The target is a GLPGLI family protein from Reichenbachiella, and the sequence used here may be only one of its domains. The binding site lay mostly across a set of strands and their neighbouring loops, and the binder was a nanobody of 116 residues. All structures and binding effects described here were predicted by computer, and none was measured in a laboratory.

Target sequence: MKIRVLSFFLLLSISAHAQIDTIVKIEFQSLSRGYYEHISITEDSLVVRKNENRSAEESVNKRALSKKEWKSLLKEFNHVNLESLPVLESPTMKRAYDGARHSSLKVYSTKSFYEHLFDDDNPHTKLQPVMKCIRSIAN

Starting nanobody: QVQLVESGGGLVQPGGRLRLSCAASGFTFPIDMTQWYRQSPGTERELVAAIFATGDATDYGDSVKGRFTISRDNAKTTVYLEMNSLKPEDTATYYCSAFSGGYMYWGRGTQVTVSS

The predicted pose of the binder on its target:
């Protein structure tokens, strides 16, 4: 009796952990005083908002995202555990004392969202291919 | 309805101090960066200070470094600019801006006048 109840909870726990999160949105954001860049990528769209010239007018570039581009971006996540993003170490911490940009990579899934924080365009090594792909798609 | 409302401006003597407030309301996304900038008649806007959600890090323009302090309340709905050792060249309209959800929002400004 007690063992069957424990097994039921274990199965539910395993099932919940085994469910595949489907990525629905990826955002890259980079900020410093007088500067921001925000890249939003969904299956269907790319939106880049940027201000480089301190108080200068924001630039906005919007376009459709191709299925090939979306698949290429998702492929870079094949070997990435999304739940690990918040605990991946940033290679540097220059944003805290050396004026580097405050950057984040946010991955929104059907179940949750995950965030990795880093300097400039320099995320954890596991995410370097993701960052390169985002830059290729956005520029 | 997103709003940023500055307050705390006024007339002070050289060497005086003021505390500006930027109250945020109506935001549906976290605020990732709040900045203070200022503008005097006939000049371009100057970015004087920023505070980031990441680690509560701060950054200052050279003209105010050491004299101004940017901070945020515990609820993260109000950002402050503590201005010390004020000089006549600090006279300007002070605006706050906030970056949230991929967009920058602007306040209406508050006047600071430093004069004897």

Residues are numbered sequentially along each chain, not by an antibody convention. Each trial made one change to the baseline, the best design up to that point.

The first trial was D32S, in CDR1, where the binder's Asp32 made a hydrogen bond to the target's Gln29. Computed binding went down sharply. Serine still bonded to Gln29, so the contacts do not explain the loss, although aspartate's charge or longer reach may have mattered.

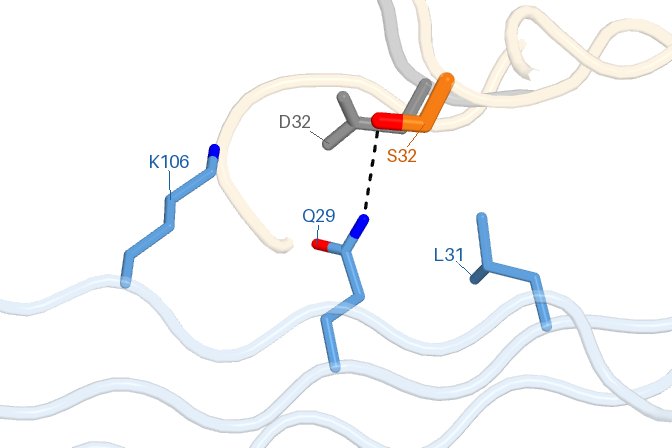
D32S is shown with the old side chain in gray, the new one in orange, and the target's Gln29, Leu31 and Lys106 in blue. The close-ups each come from a single predicted structure, whose polar contacts are dashed; some don't hold up in repeat predictions, and the text doesn't count them.

Trial 2 tested F52S in CDR2. The binder's Phe52 rested against the target's Leu31, Ser32 and His102. The modelled interaction became much weaker, and the variant could not be placed reliably on the target. A small polar side chain probably could not cover the surface that the ring had covered.

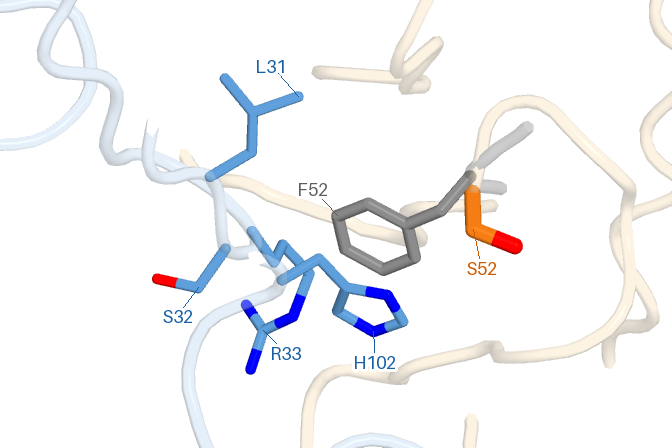
F52S is laid onto the earlier design's pose, beside the target's Leu31, Ser32, Arg33 and His102.

In CDR3, the binder's Met104 lay against the target's Tyr36, and trial 3 made the change M104L. Computed binding went down. Leucine still touched Tyr36, but a backbone hydrogen bond between the binder's Leu47 and the target's Arg33 disappeared. A branched side chain in place of flexible methionine may have shifted how the nanobody sat.

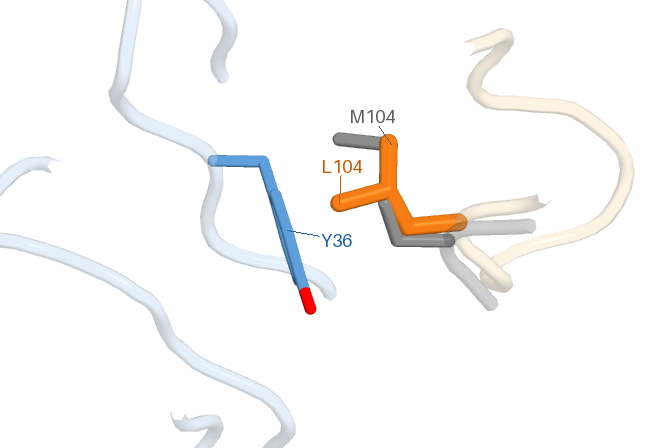
M104L is shown with the target's Tyr36.

Trial 4, F52Q, again replaced the binder's ring that met the target's Leu31, Ser32 and His102. The result was a far weaker modelled interaction, with no dependable binding arrangement. Glutamine is longer than serine, but its polar amide was presumably a poor substitute for a broad nonpolar face.

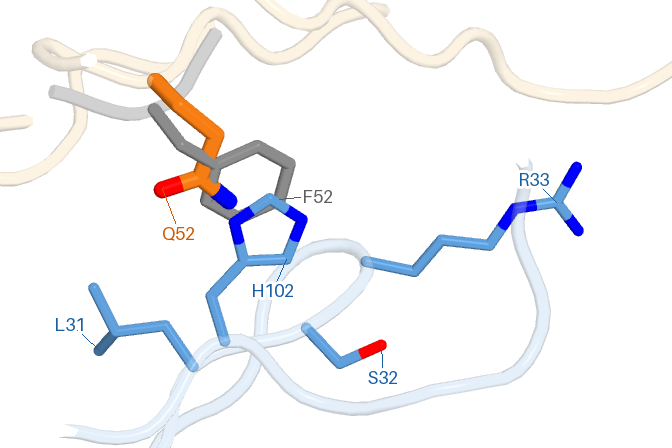
F52Q is shown among the target's Leu31, Ser32, Arg33 and His102.

Trial 5 introduced G55R in CDR2, where the binder's Gly55 had no consistent contact with the target. Computed binding went up, and this design became the baseline. The new arginine reached the target's Met93. Its long hydrocarbon stem can lie against a methionine, which may account for the gain.

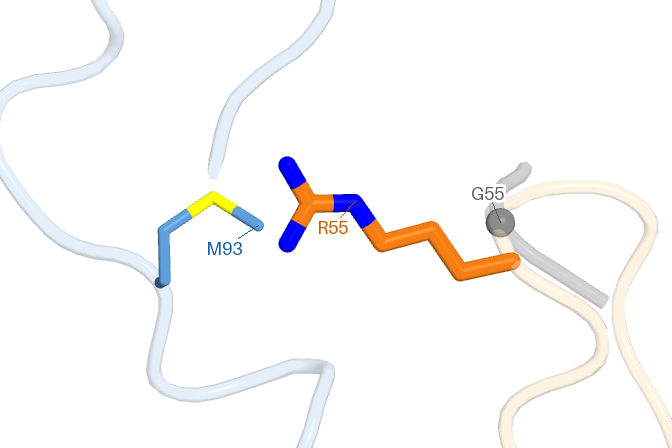
G55R is shown with the target's Met93.

Trial 6 turned to CDR1 with M33V. The binder's Met33 touched the target's Leu31 and Ser32. The modelled interaction weakened greatly, and no reliable complex emerged. Valine is also hydrophobic, but it is short and branches near the backbone, so it probably lacked methionine's reach.

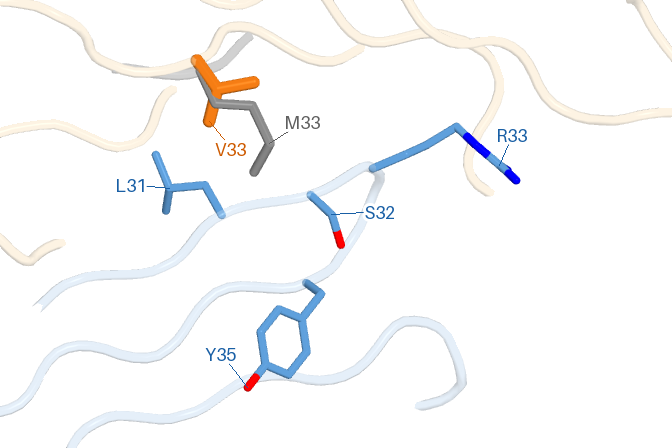
M33V is shown near the target's Leu31, Ser32, Arg33 and Tyr35.

The binder's Phe99, in CDR3, sat against the target's Gln29, Leu31 and Tyr36 when trial 7 tested F99H. Computed binding went down steeply, leaving the nanobody's position uncertain. Histidine keeps a flat ring, but a smaller and more polar one, which likely suited the leucine and tyrosine less well.

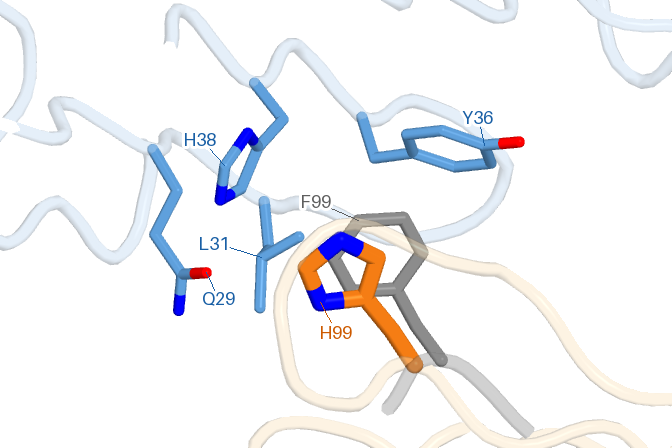
F99H is shown with the target's Gln29, Leu31, Tyr36 and His38.

Trial 8 was Y103D, also in CDR3. The binder's Tyr103 both leaned on the target's Arg49 and formed a hydrogen bond with it. The modelled interaction got much weaker, and the prediction did not settle on a trustworthy placement. Aspartate offered an opposite charge, but that apparently did not make up for the lost ring surface.

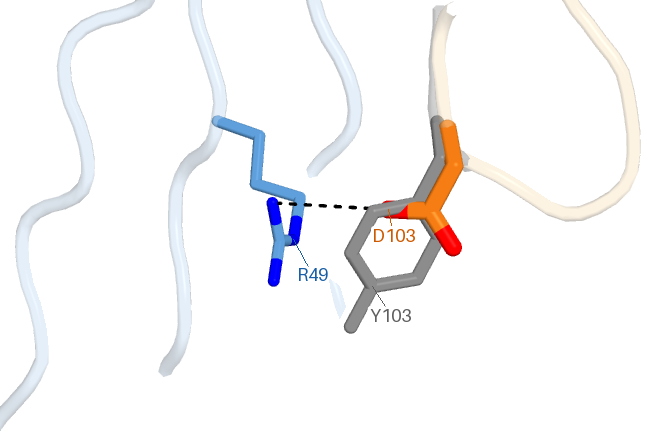
Y103D is shown beside the target's Arg49.

Trial 9 replaced the same tyrosine, the partner of the target's Arg49, through Y103R. The modelled interaction got stronger, and the change joined G55R in the baseline. The binder's Arg103 lay against Arg49, bringing two positive charges close together. Arginines can stack their flat ends while water screens the repulsion, so close contact may have outweighed the charge penalty.

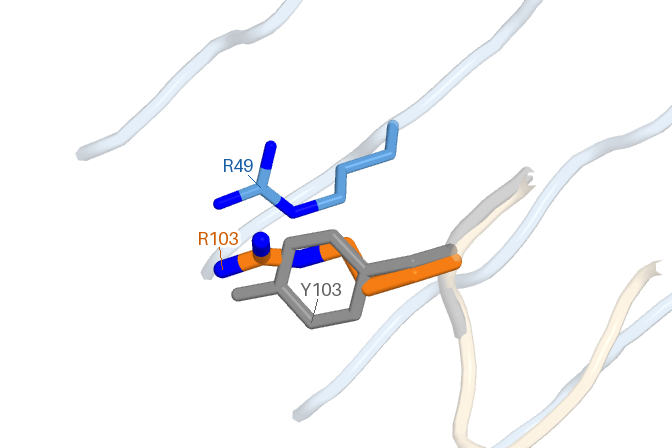
Y103R is shown beside the target's Arg49.

In this baseline, the binder's Phe99 touched the target's Leu31 and Tyr36, and trial 10 tried F99Q. There was a large drop in computed binding, and no credible arrangement was found. As with histidine, the likely cost was putting polar atoms where a nonpolar ring had fitted.

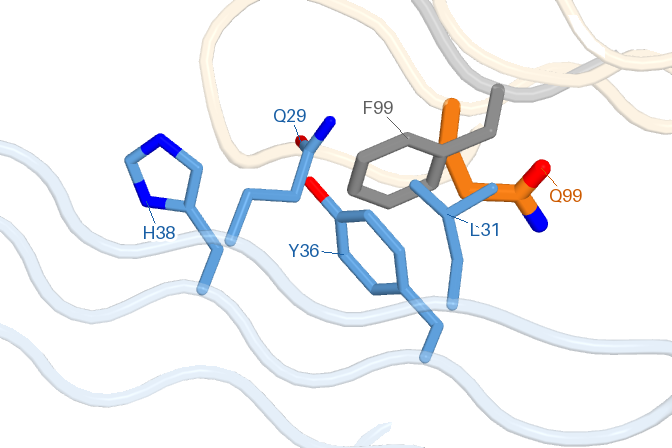
F99Q is shown with the target's Gln29, Leu31, Tyr36 and His38.

Trial 11 made the change D59G in CDR2. The binder's Asp59 sat against the target's Arg33 and formed a salt bridge with it. Computed binding went far down, and the variant had no reliable position on the target. Glycine removed both charge and contact surface and may also have loosened the backbone, so the salt bridge was a likely part of the loss but was not tested alone.

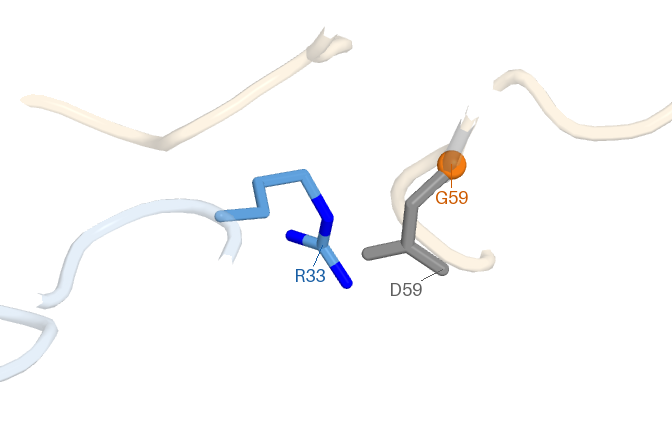
D59G is laid onto the earlier design's pose, next to the target's Arg33.

Trial 12, F99Y, added a hydroxyl to the binder's ring that contacted the target's Leu31 and Tyr36. The modelled interaction became markedly weaker. Tyrosine kept both contacts, so they do not explain the result. Its hydroxyl may have been crowded or left without a good partner.

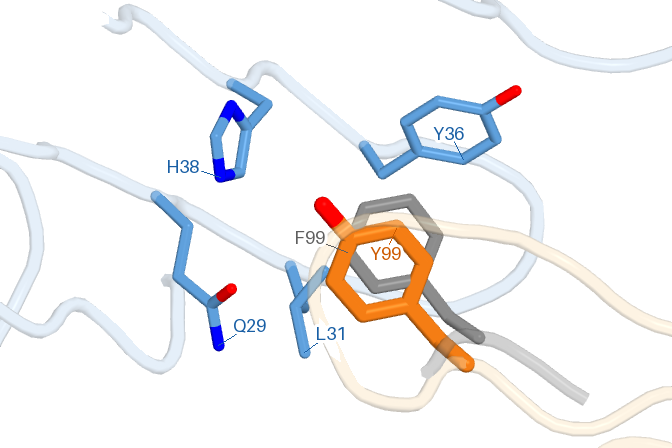
F99Y is shown with the target's Gln29, Leu31, Tyr36 and His38.

With F99L, trial 13 put an aliphatic side chain in place of that same ring against the target's Leu31 and Tyr36. Computed binding went down heavily, and the placement became unreliable. Since leucine is nonpolar too, the site seemed to need phenylalanine's size and flat shape as well as its hydrophobicity.

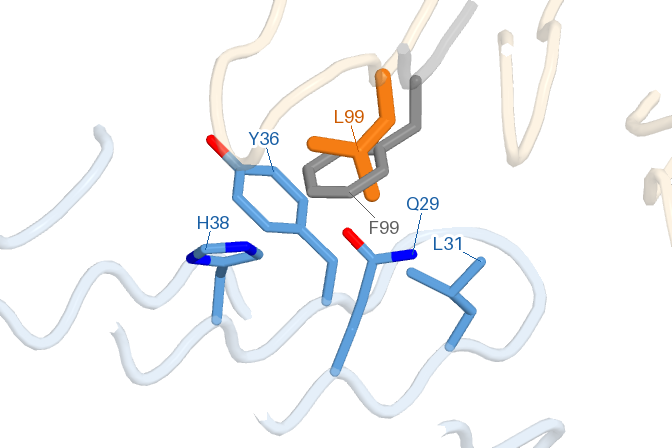
F99L is shown with the target's Gln29, Leu31, Tyr36 and His38.

Trial 14 tested T54P in CDR2, where the binder's Thr54 only grazed the target's Arg95, His102 and Leu117. Computed binding went up, and the proline was carried forward. It settled against Leu117, while the binder's Arg55 lost its contact with the target's Met93. Proline's nonpolar ring probably suited the leucine and may have stiffened the loop. The Met93 contact was evidently not needed for this gain.

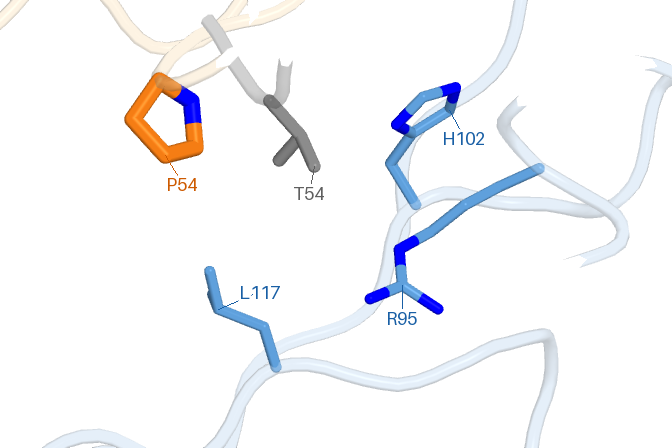
T54P is shown with the target's Arg95, His102 and Leu117.

Trial 15 applied F99Y to the new baseline, in which the binder's Phe99 touched the target's Leu31, Tyr36 and His38. The modelled interaction got weaker. Tyrosine kept Leu31 and Tyr36 but not His38, and the binder's Arg103 no longer rested on the target's Arg49. The extra hydroxyl may have nudged CDR3 out of position.

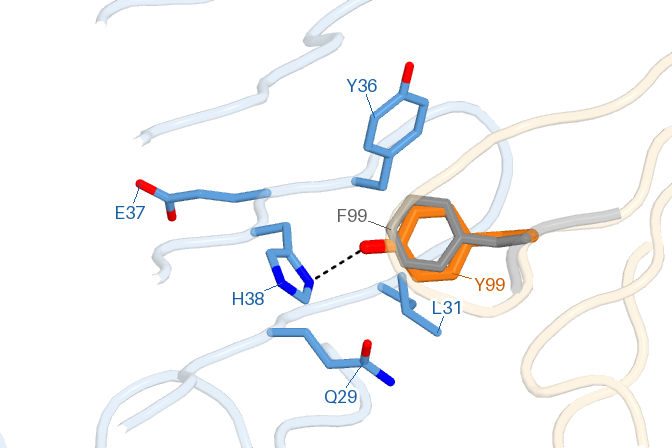
F99Y is shown with the target's Gln29, Leu31, Tyr36, Glu37 and His38.

Trial 16 was F52T, at the binder's ring that still met the target's Leu31, Ser32 and His102. Computed binding went down by a wide margin, and the complex could not be modelled with any certainty. Like serine and glutamine, threonine is smaller and more polar than phenylalanine, and it probably left this patch poorly covered.

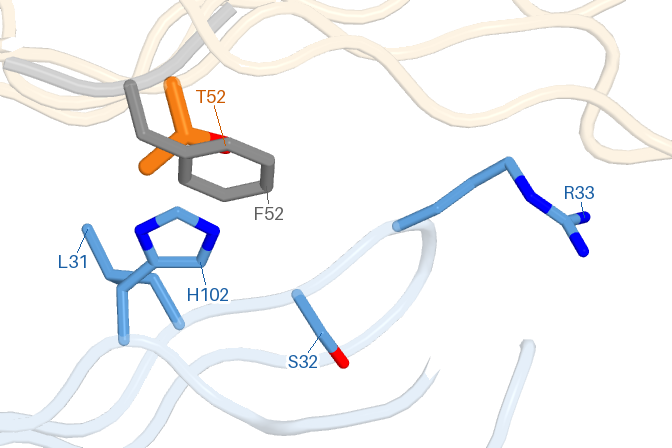
F52T is shown among the target's Leu31, Ser32, Arg33 and His102.

Trial 17 reversed a charge with R103D, where the binder's Arg103 lay against the target's like-charged Arg49. The modelled interaction weakened, even though aspartate formed a salt bridge with Arg49. Taken with the earlier trials here, this suggests that a side chain large enough to lie along Arg49 mattered more than an opposite charge.

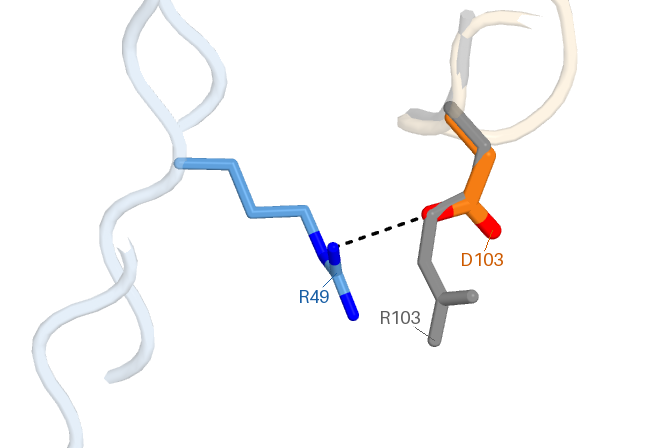
R103D is shown beside the target's Arg49.

The best design overall came from trial 14 and carried T54P, G55R and Y103R. Its modelled interaction was far stronger than that of the starting nanobody, and its interface was predicted with confidence.

Final nanobody: QVQLVESGGGLVQPGGRLRLSCAASGFTFPIDMTQWYRQSPGTERELVAAIFAPRDATDYGDSVKGRFTISRDNAKTTVYLEMNSLKPEDTATYYCSAFSGGRMYWGRGTQVTVSS

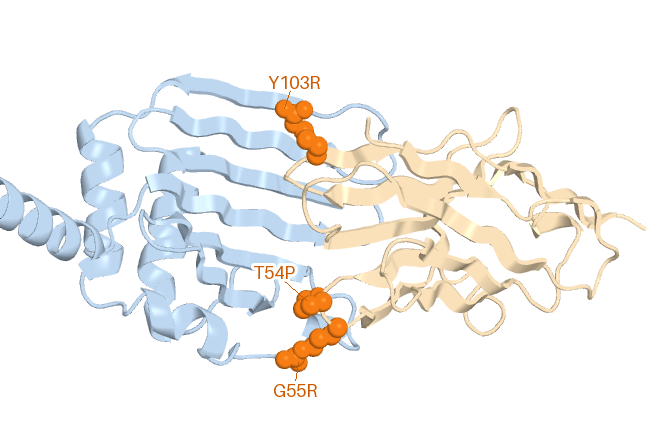
The whole final complex is shown with the target in pale blue, the binder in pale orange, and the side chains that differ from the start as orange spheres.

For this target, the predictions favor a nonpolar core around its Leu31, made by the binder's Met33, Phe52 and Phe99, with Phe99 and Met104 also covering the target's Tyr36. They favor keeping the binder's Asp32 near the target's Gln29 and Asp59 paired with the target's Arg33. That arginine also made hydrogen bonds to the backbone of the binder's Leu47 and Tyr60, although those positions were not varied. Elsewhere on the binder, they favor proline at 54 against the target's Leu117, arginine over glycine at 55, and a long side chain, best of all arginine among those tried, at 103 beside the target's Arg49.

The predictions argue against small or polar replacements for either phenylalanine, and against even leucine or tyrosine at 99. They also argue against swapping the methionines for shorter, branched residues, trimming the aspartates at 32 and 59, or placing aspartate at 103 simply to match Arg49's charge.